User: The target is archaeal large ribosomal subunit protein uL29.

Target sequence: MSLLKANEIRRMTPEERERKLKELRDELMHERGVAAMGGAPVSPGRFRSLRTEIARILTVMAEEED

Starting antibody Fv, numbered sequentially along each chain: VH: QVQLQQSGPRLVRPSQTLSLTCAISGDSSSIDDHFLSWIRQSPSRGLEWLGRTLPLVPGFNDYAVSVKSRITVNPDTSRNQFTLQLNSVTPEDTALYYCARSEDFSLVPTLDYWGQGTLVTVSS VL: QSALTQPASVSGSPGQSITISCTGTSSDFGKSYYVSWYQQHPDKAPKVLLYDFSKRPSGVSSRFSGSKSGNTASLTISGLQAEDQADYHCSSRLGFAVLVFGGGTKLTVL

Predicted starting complex, target first:
Amino acid sequence: MSLLKANEIRRMTPEERERKLKELRDELMHERGVAAMGGAPVSPGRFRSLRTEIARILTVMAEEED
Amino acid sequence: QVQLQQSGPRLVRPSQTLSLTCAISGDSSSIDDHFLSWIRQSPSRGLEWLGRTLPLVPGFNDYAVSVKSRITVNPDTSRNQFTLQLNSVTPEDTALYYCARSEDFSLVPTLDYWGQGTLVTVSS
Amino acid sequence: QSALTQPASVSGSPGQSITISCTGTSSDFGKSYYVSWYQQHPDKAPKVLLYDFSKRPSGVSSRFSGSKSGNTASLTISGLQAEDQADYHCSSRLGFAVLVFGGGTKLTVL
Repeated sequence: MSLLKANEIRRMTPEERERKLKELRDELMHERGVAAMGGAPVSPGRFRSLRTEIARILTVMAEEED
Repeated sequence: QVQLQQSGPRLVRPSQTLSLTCAISGDSSSIDDHFLSWIRQSPSRGLEWLGRTLPLVPGFNDYAVSVKSRITVNPDTSRNQFTLQLNSVTPEDTALYYCARSEDFSLVPTLDYWGQGTLVTVSS
Repeated sequence: QSALTQPASVSGSPGQSITISCTGTSSDFGKSYYVSWYQQHPDKAPKVLLYDFSKRPSGVSSRFSGSKSGNTASLTISGLQAEDQADYHCSSRLGFAVLVFGGGTKLTVL
């Protein structure tokens, strides 16, 4: 499974980053919903991957605010 | 329903550290994937956003330039709360302090749930 | 001084429509940086009315609507009611700041 890299995120426009964040948040909420209803998550590794990608986008955004 | 309950001292002496806590309860109250902010309000400056944290990303903070050298916002996911620490306060830091939670991952945060407010007076 | 400019006060009679403006000075305003509006009654915390310029959270009356043109976002309250008397704040991102509030507008219902 390939994760977005920082350089790919740096090439995104602010609008593209916003849409990606919302997409990742929606996937995260889906994973939480499945677990809360007693079902197994689709992939535990996917949950960690979602957190990692969110963190990368936020890190790039913080760097560019200098 | 998400409820934010603030606590902390209402009087702080100049040069000391202002510390406030915001506890979050109710259905879907987990703070892990939410931006959590502190805001203050005074007659002279109106509403002023101070900073935020995101527990999902350890160490992540955004702080307003005006307080960046003095502020720390820390999540405590085990207690489902987050704190404000503002160092070296002066009477100019006298204000009504609010905590708030954002529901969405927006570049510009929307503050969807607010605490009740804590009036903090900085005076000798 | 706030970098988001709102009129200090506006007034209207019950049943009328009023509009509160929020004007930014940065060329970034109104592009990738969304505007939210908050209502604040005396001695109460602010409450979100609109986000993303014009979207209403669940439970907010359709009497509240929003729009944007150039560097100005607008909040419109139609069918003005006594309980609409409050302070109204806009917010957005401005330059390097993550969140900036306007100076606020006091709405008086006559």

All structures and binding outcomes here are predictions, with no experiment behind them.

Will the target be bound less tightly after heavy-chain D33F and light-chain S32Y?

Reply: No, more tightly in the prediction, making this design the running best. Heavy-chain D33 forms salt bridges with target R25 and R32 and touches L28, whereas F33 lies against target L28, M29 and R32, a patch that plausibly suits a nonpolar ring. Light-chain Y32 makes no lasting contact. The pose also shifts, rearranging other contacts, so neither substitution earns sole credit.

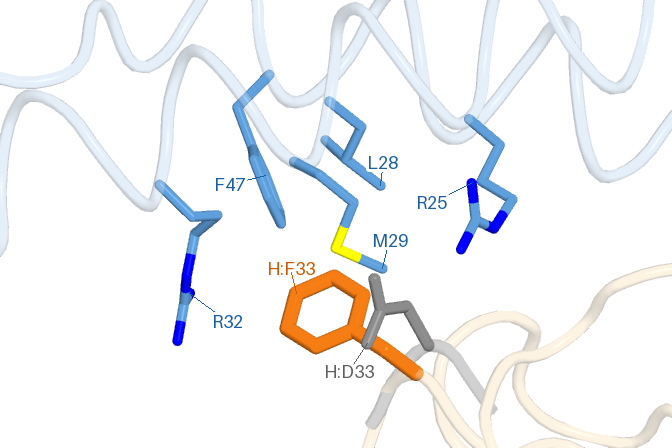
Heavy-chain D33F is shown with the old side chain gray, the new one orange, and target R25, L28, M29 and R32 blue. Dashes in these pictures mark polar contacts in a single prediction; only those that persist from model to model count as bonds in the text.

User: Does the binder attach better after heavy-chain F105A?

Reply: No, it is predicted to attach far less well. This CDR-H3 ring rests on target L21, R25, M29 and I54. With only alanine's methyl group there, no reliable pose emerges, suggesting that the ring is an anchor.

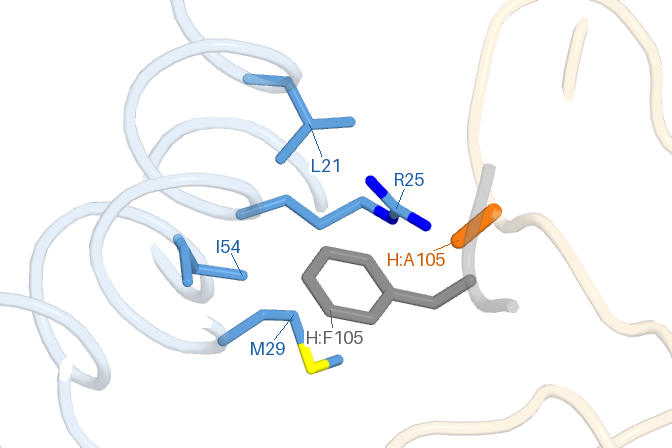
Heavy-chain F105A is overlaid on the earlier pose beside target L21, R25, M29 and I54.

User: Do heavy-chain F33Y and L56H favour or disfavour binding?

Reply: They strongly disfavour predicted binding. Heavy-chain F33 covers target L28, M29 and R32, while heavy-chain L56 meets target L28, R51 and I54. Polar groups may be costly to bury there, but the new pose is too uncertain to tell.

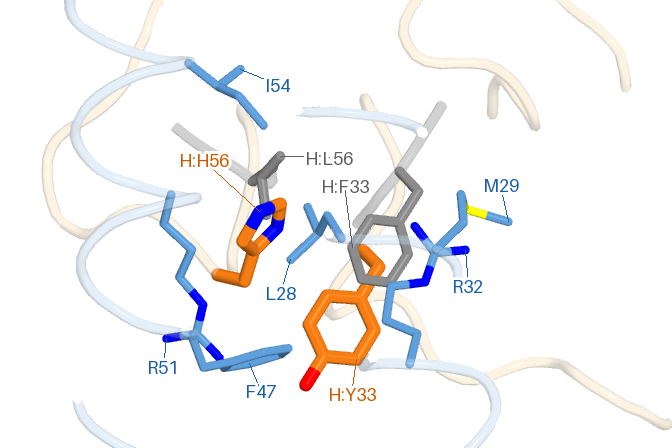
Heavy-chain F33Y and L56H appear with target L28, M29, R32, R51 and I54.

User: Are heavy-chain F33V and F60L favourable or unfavourable?

Reply: Unfavourable, as modelled. Valine keeps target M29 but no longer reaches L28 or R32, while leucine preserves phenylalanine's contact with target L58. Reduced packing may outweigh a regained salt bridge between heavy-chain D32 and target R32.

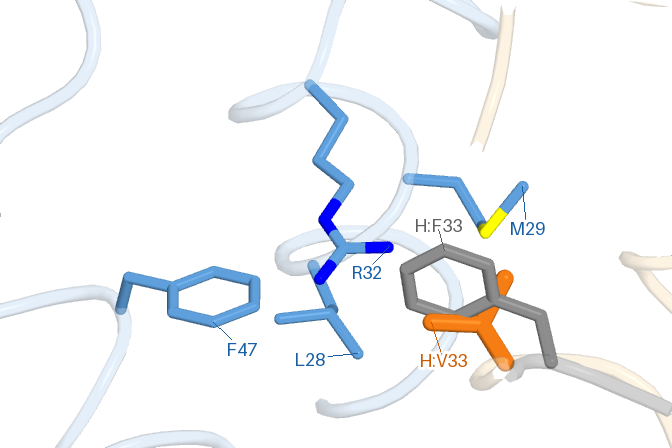
Heavy-chain F33V is drawn with target L28, M29, R32 and F47.

User: Would heavy-chain L107Y be a step backward?

Reply: No, a predicted step forward, and it joins the running best. In CDR-H3, leucine touches target E18, L21 and M61. Tyrosine instead covers target L58, M61 and A62, with a backbone hydrogen bond to E18, and its larger ring probably suits that nonpolar helical surface. As the pose shifts, heavy-chain F33, F35 and D104 gain target R25, L58 and K22 respectively, while the light chain gives up some contacts.

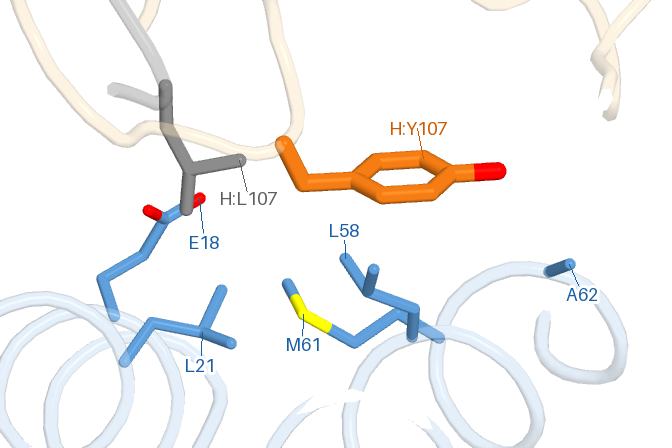
Heavy-chain L107Y appears with target E18, L21, L58, M61 and A62.

User: Will binding be less tight after heavy-chain F33L and S106G with light-chain G95S?

Reply: Yes, it is computed to be less tight. Heavy-chain L33 has a backbone hydrogen bond to target R25 but packs only against target L28, covering less than the ring does. The other substituted positions only graze the target, before and after. The salt bridge from heavy-chain D104 to target K22 also disappears, so several changes may contribute.

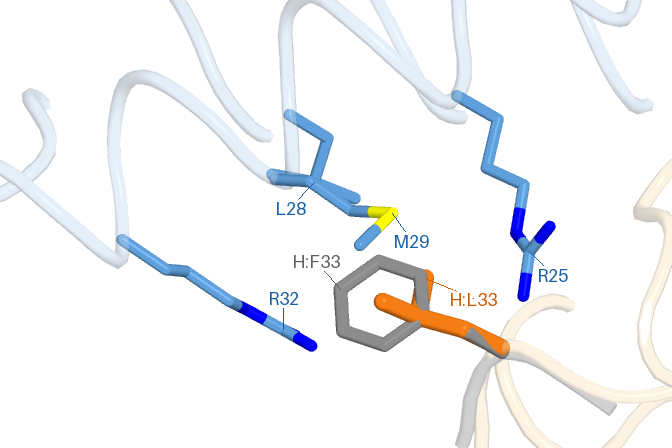
Heavy-chain F33L is shown beside target R25, L28, M29 and R32.

User: Does the binder attach better with heavy-chain L56F and F105A?

Reply: No, predicted attachment is much poorer. Heavy-chain F56 keeps target L28 and R51 and adds F47, L50 and I54. Heavy-chain A105, however, touches target K22 and R25 while losing L21 and I54. Extra CDR-H2 packing apparently cannot replace the CDR-H3 ring.

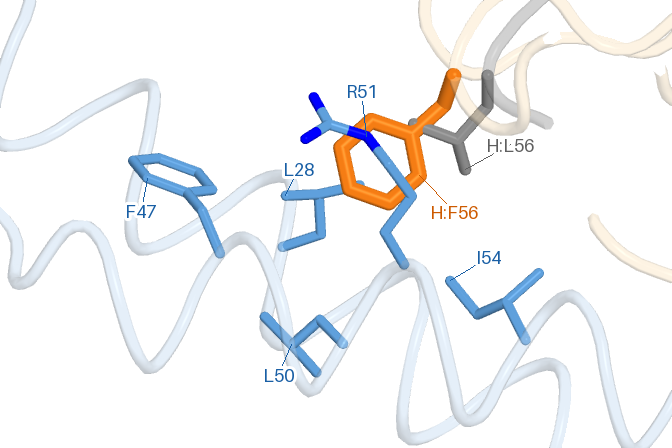
Heavy-chain L56F appears among target L28, F47, L50, R51 and I54.

User: Comment on whether heavy-chain S106N and Y107L with light-chain R93K favour binding.

Reply: They markedly disfavour it in the prediction. Heavy-chain L107 retains target E18 and M61 but gives up L58 and A62, and heavy-chain N106 remains peripheral. Light-chain K93 trades hydrogen bonds to the target's M61 and E64 backbone for a salt bridge with E65. Undoing the tyrosine probably contributes, given its earlier benefit alone.

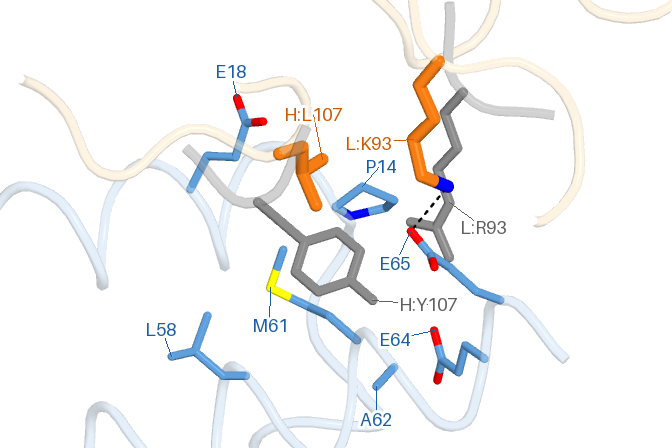
Heavy-chain Y107L and light-chain R93K are drawn with target E18, L58, M61, A62, E64 and E65.

User: State whether heavy-chain L56Y with light-chain Y34W is favourable.

Reply: Very unfavourable, as computed. Heavy-chain Y56 keeps target L28 and R51, adds I54, and hydrogen-bonds to the target backbone at F47 and R51. Light-chain position 34 has no stable contact either way. Elsewhere, heavy-chain F33 loses target R25 and light-chain R93 loses target M61, but the contacts do not explain so large a drop.

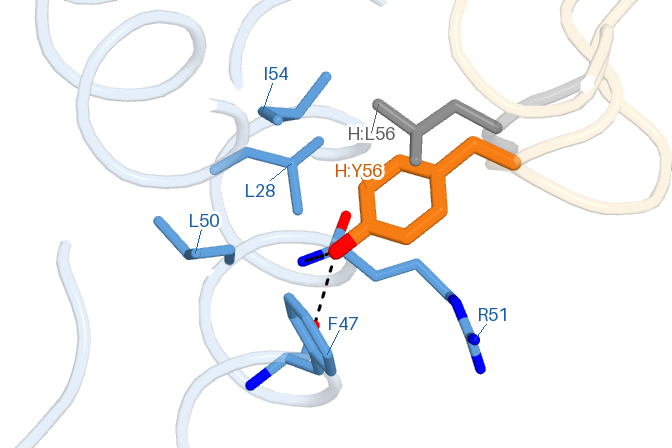
Heavy-chain L56Y is shown with target L28, F47, L50, R51 and I54.

User: Would heavy-chain I31M and H34Y with light-chain K31R set the binder back?

Reply: No, predicted binding improves, and all three enter the running best. Neither chain's position 31 holds a contact before or after. Heavy-chain Y34 brushes target R25 and M29, where histidine makes no lasting contact, and light-chain Y34 regains target E18. The benefit may be indirect, and no single substitution can be credited.

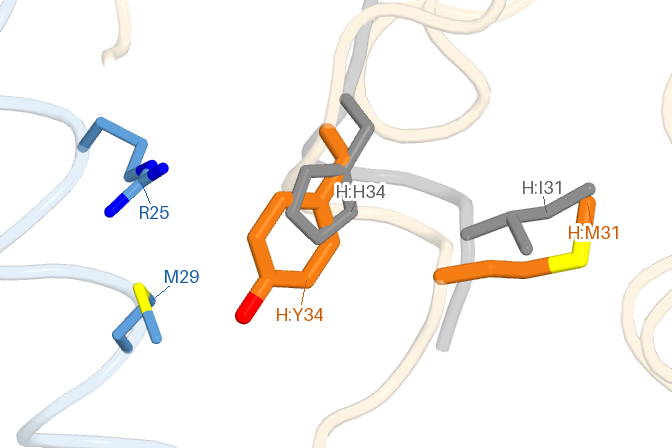
Heavy-chain H34Y and I31M appear with target R25 and M29.

User: Will the target be held less tightly after heavy-chain D32S and F105A with light-chain F53V?

Reply: Yes, far less tightly by prediction, with no dependable pose. The design removes heavy-chain D32's salt bridge to target R32 and the ring covering target L21, K22, R25 and I54. Light-chain F53 has no persistent contact to lose. Heavy-chain F105A, already damaging alone, is the likeliest cause.

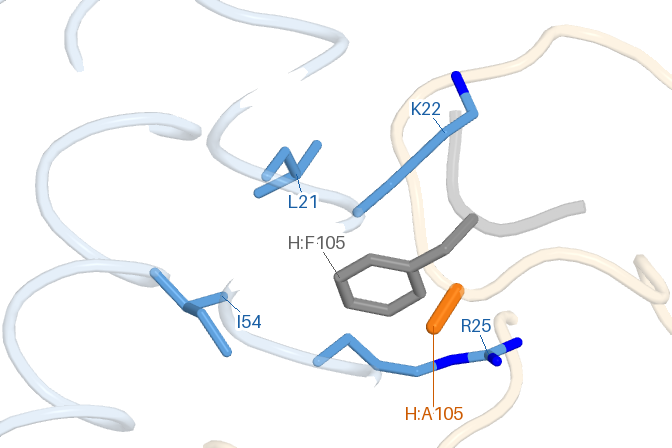
Heavy-chain F105A is superimposed on the earlier pose with target L21, K22, R25 and I54.

User: Does heavy-chain S106G alone make the binder attach better?

Reply: No, it is expected to attach much less well. Serine only skims target E18 and K22, and glycine skims just E18. Yet heavy-chain D104 loses its salt bridge to target K22, and heavy-chain Y107 loses target A62. Glycine's flexibility may unsettle the loop that positions these neighbours.

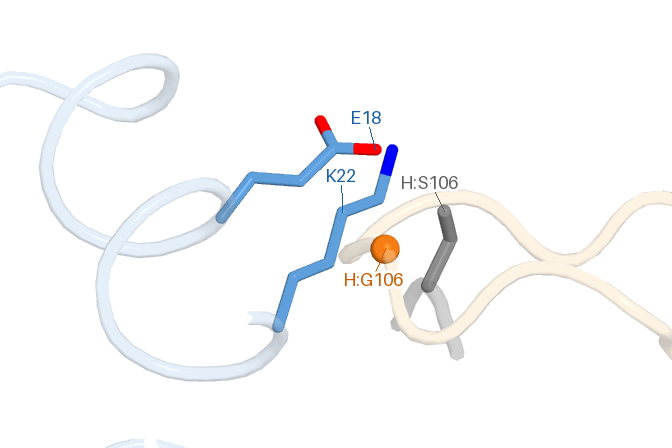
Heavy-chain S106G is drawn beside target E18 and K22.

User: Does heavy-chain L111F favour or disfavour binding?

Reply: It heavily disfavours modelled binding, although neither side chain steadily touches the target. Heavy-chain Y107 exchanges target A62 for P14, heavy-chain D104 loses target K22, and light-chain Y34 loses target E18. The added bulk may reshape CDR-H3 from within.

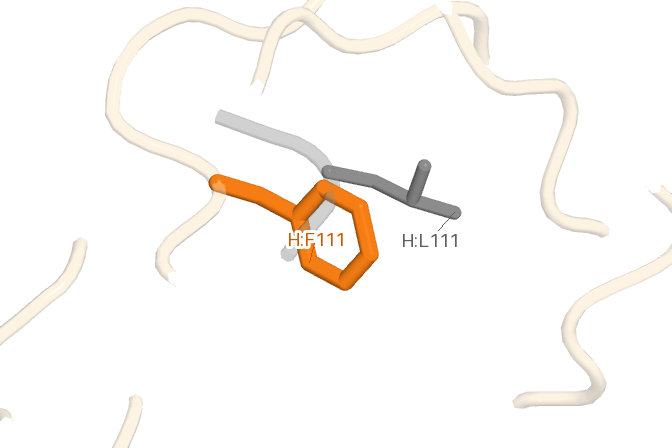
Heavy-chain L111F is shown with no target residue near enough to draw.

User: Are heavy-chain E103N and F105A favourable for binding?

Reply: They are predicted to be highly unfavourable. Heavy-chain E103 has a backbone hydrogen bond to target R25, which the heavy-chain F105 ring also contacts. The design has no trustworthy pose, and losing the ring could account for that, leaving asparagine's own effect unknown.

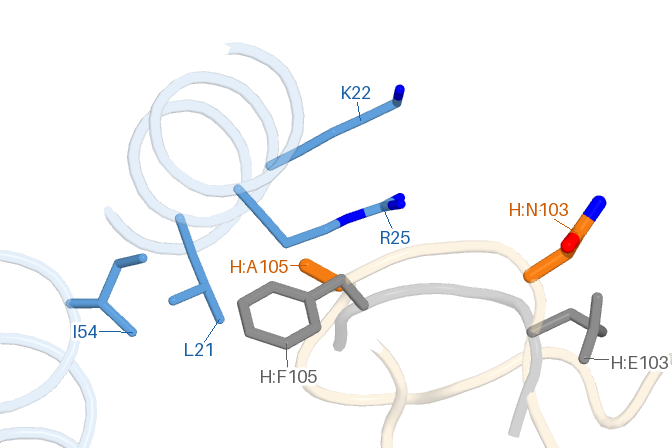
Heavy-chain F105A and E103N are placed on the earlier pose beside target L21, K22, R25 and I54.

User: Would heavy-chain D104G, S106G and T110D be a step backward?

Reply: Yes, predicted binding worsens sharply. Heavy-chain G104 cannot form aspartate's salt bridge with target K22. Heavy-chain position 106 stays marginal, and 110 has no settled contact either way. Light-chain R93 also loses its hydrogen bond to target M61. The missing charge pair and a looser loop are plausible causes.

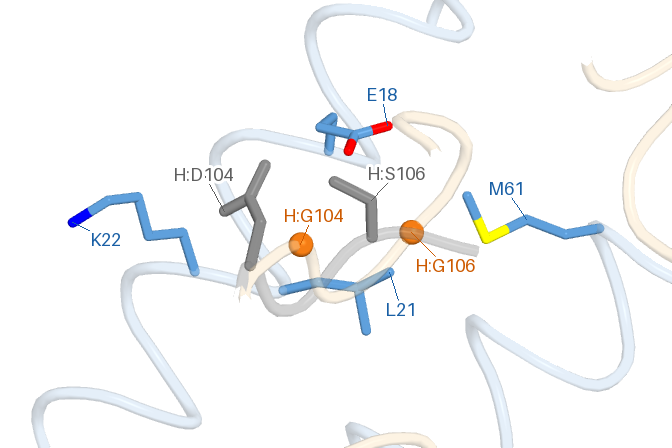
Heavy-chain S106G and D104G appear with target E18, L21, K22 and M61.

User: Will binding be less tight after heavy-chain D32S, L56F and F105A?

Reply: Yes, much less tight in the prediction. The substitutions remove the salt bridge to target R32, replace the leucine on target L28 and F47, and strip the ring from target L21, K22, R25 and I54. No credible pose remains, as with heavy-chain F105A alone.

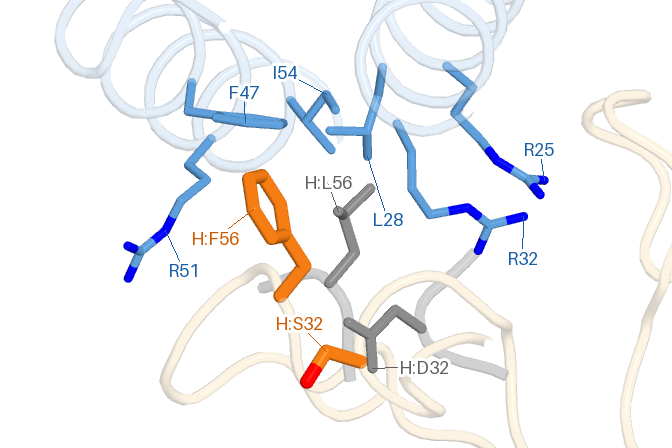
Heavy-chain L56F and D32S are drawn with target R25, L28, R32, F47, R51 and I54.

User: Which design is best overall, and what does this target want?

Reply: The best carries heavy-chain I31M, D33F, H34Y and L107Y with light-chain K31R and S32Y. It is predicted to bind far better than the start, with moderate confidence in its interface.

Its sequence: VH: QVQLQQSGPRLVRPSQTLSLTCAISGDSSSMDFYFLSWIRQSPSRGLEWLGRTLPLVPGFNDYAVSVKSRITVNPDTSRNQFTLQLNSVTPEDTALYYCARSEDFSYVPTLDYWGQGTLVTVSS VL: QSALTQPASVSGSPGQSITISCTGTSSDFGRYYYVSWYQQHPDKAPKVLLYDFSKRPSGVSSRFSGSKSGNTASLTISGLQAEDQADYHCSSRLGFAVLVFGGGTKLTVL

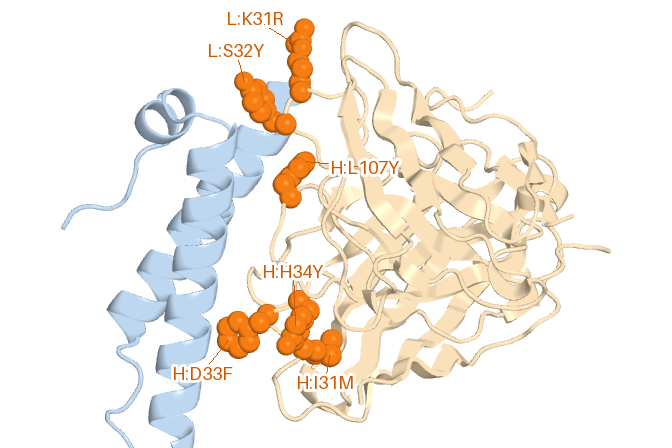
The final complex shows the target in pale blue, the binder in pale orange, and side chains differing from the start as orange spheres.

The predictions favour aromatic rings along the target's helices: heavy-chain F33 on target R25, L28, M29 and R32; heavy-chain F105 on target L21, K22, R25 and I54; and heavy-chain Y107 on target L58, M61 and A62. Around them, acidic heavy-chain D32 and D104 pair with target R32 and K22, and light-chain R93 hydrogen-bonds to the target's M61 backbone.

In the heavy chain, they argue against alanine at 105, glycine at 106 and phenylalanine at 111, even though the last two positions hardly meet the target. They also favour keeping heavy-chain F33 over smaller or more polar residues, and L56 over aromatic ones, though those replacements appear only alongside other substitutions.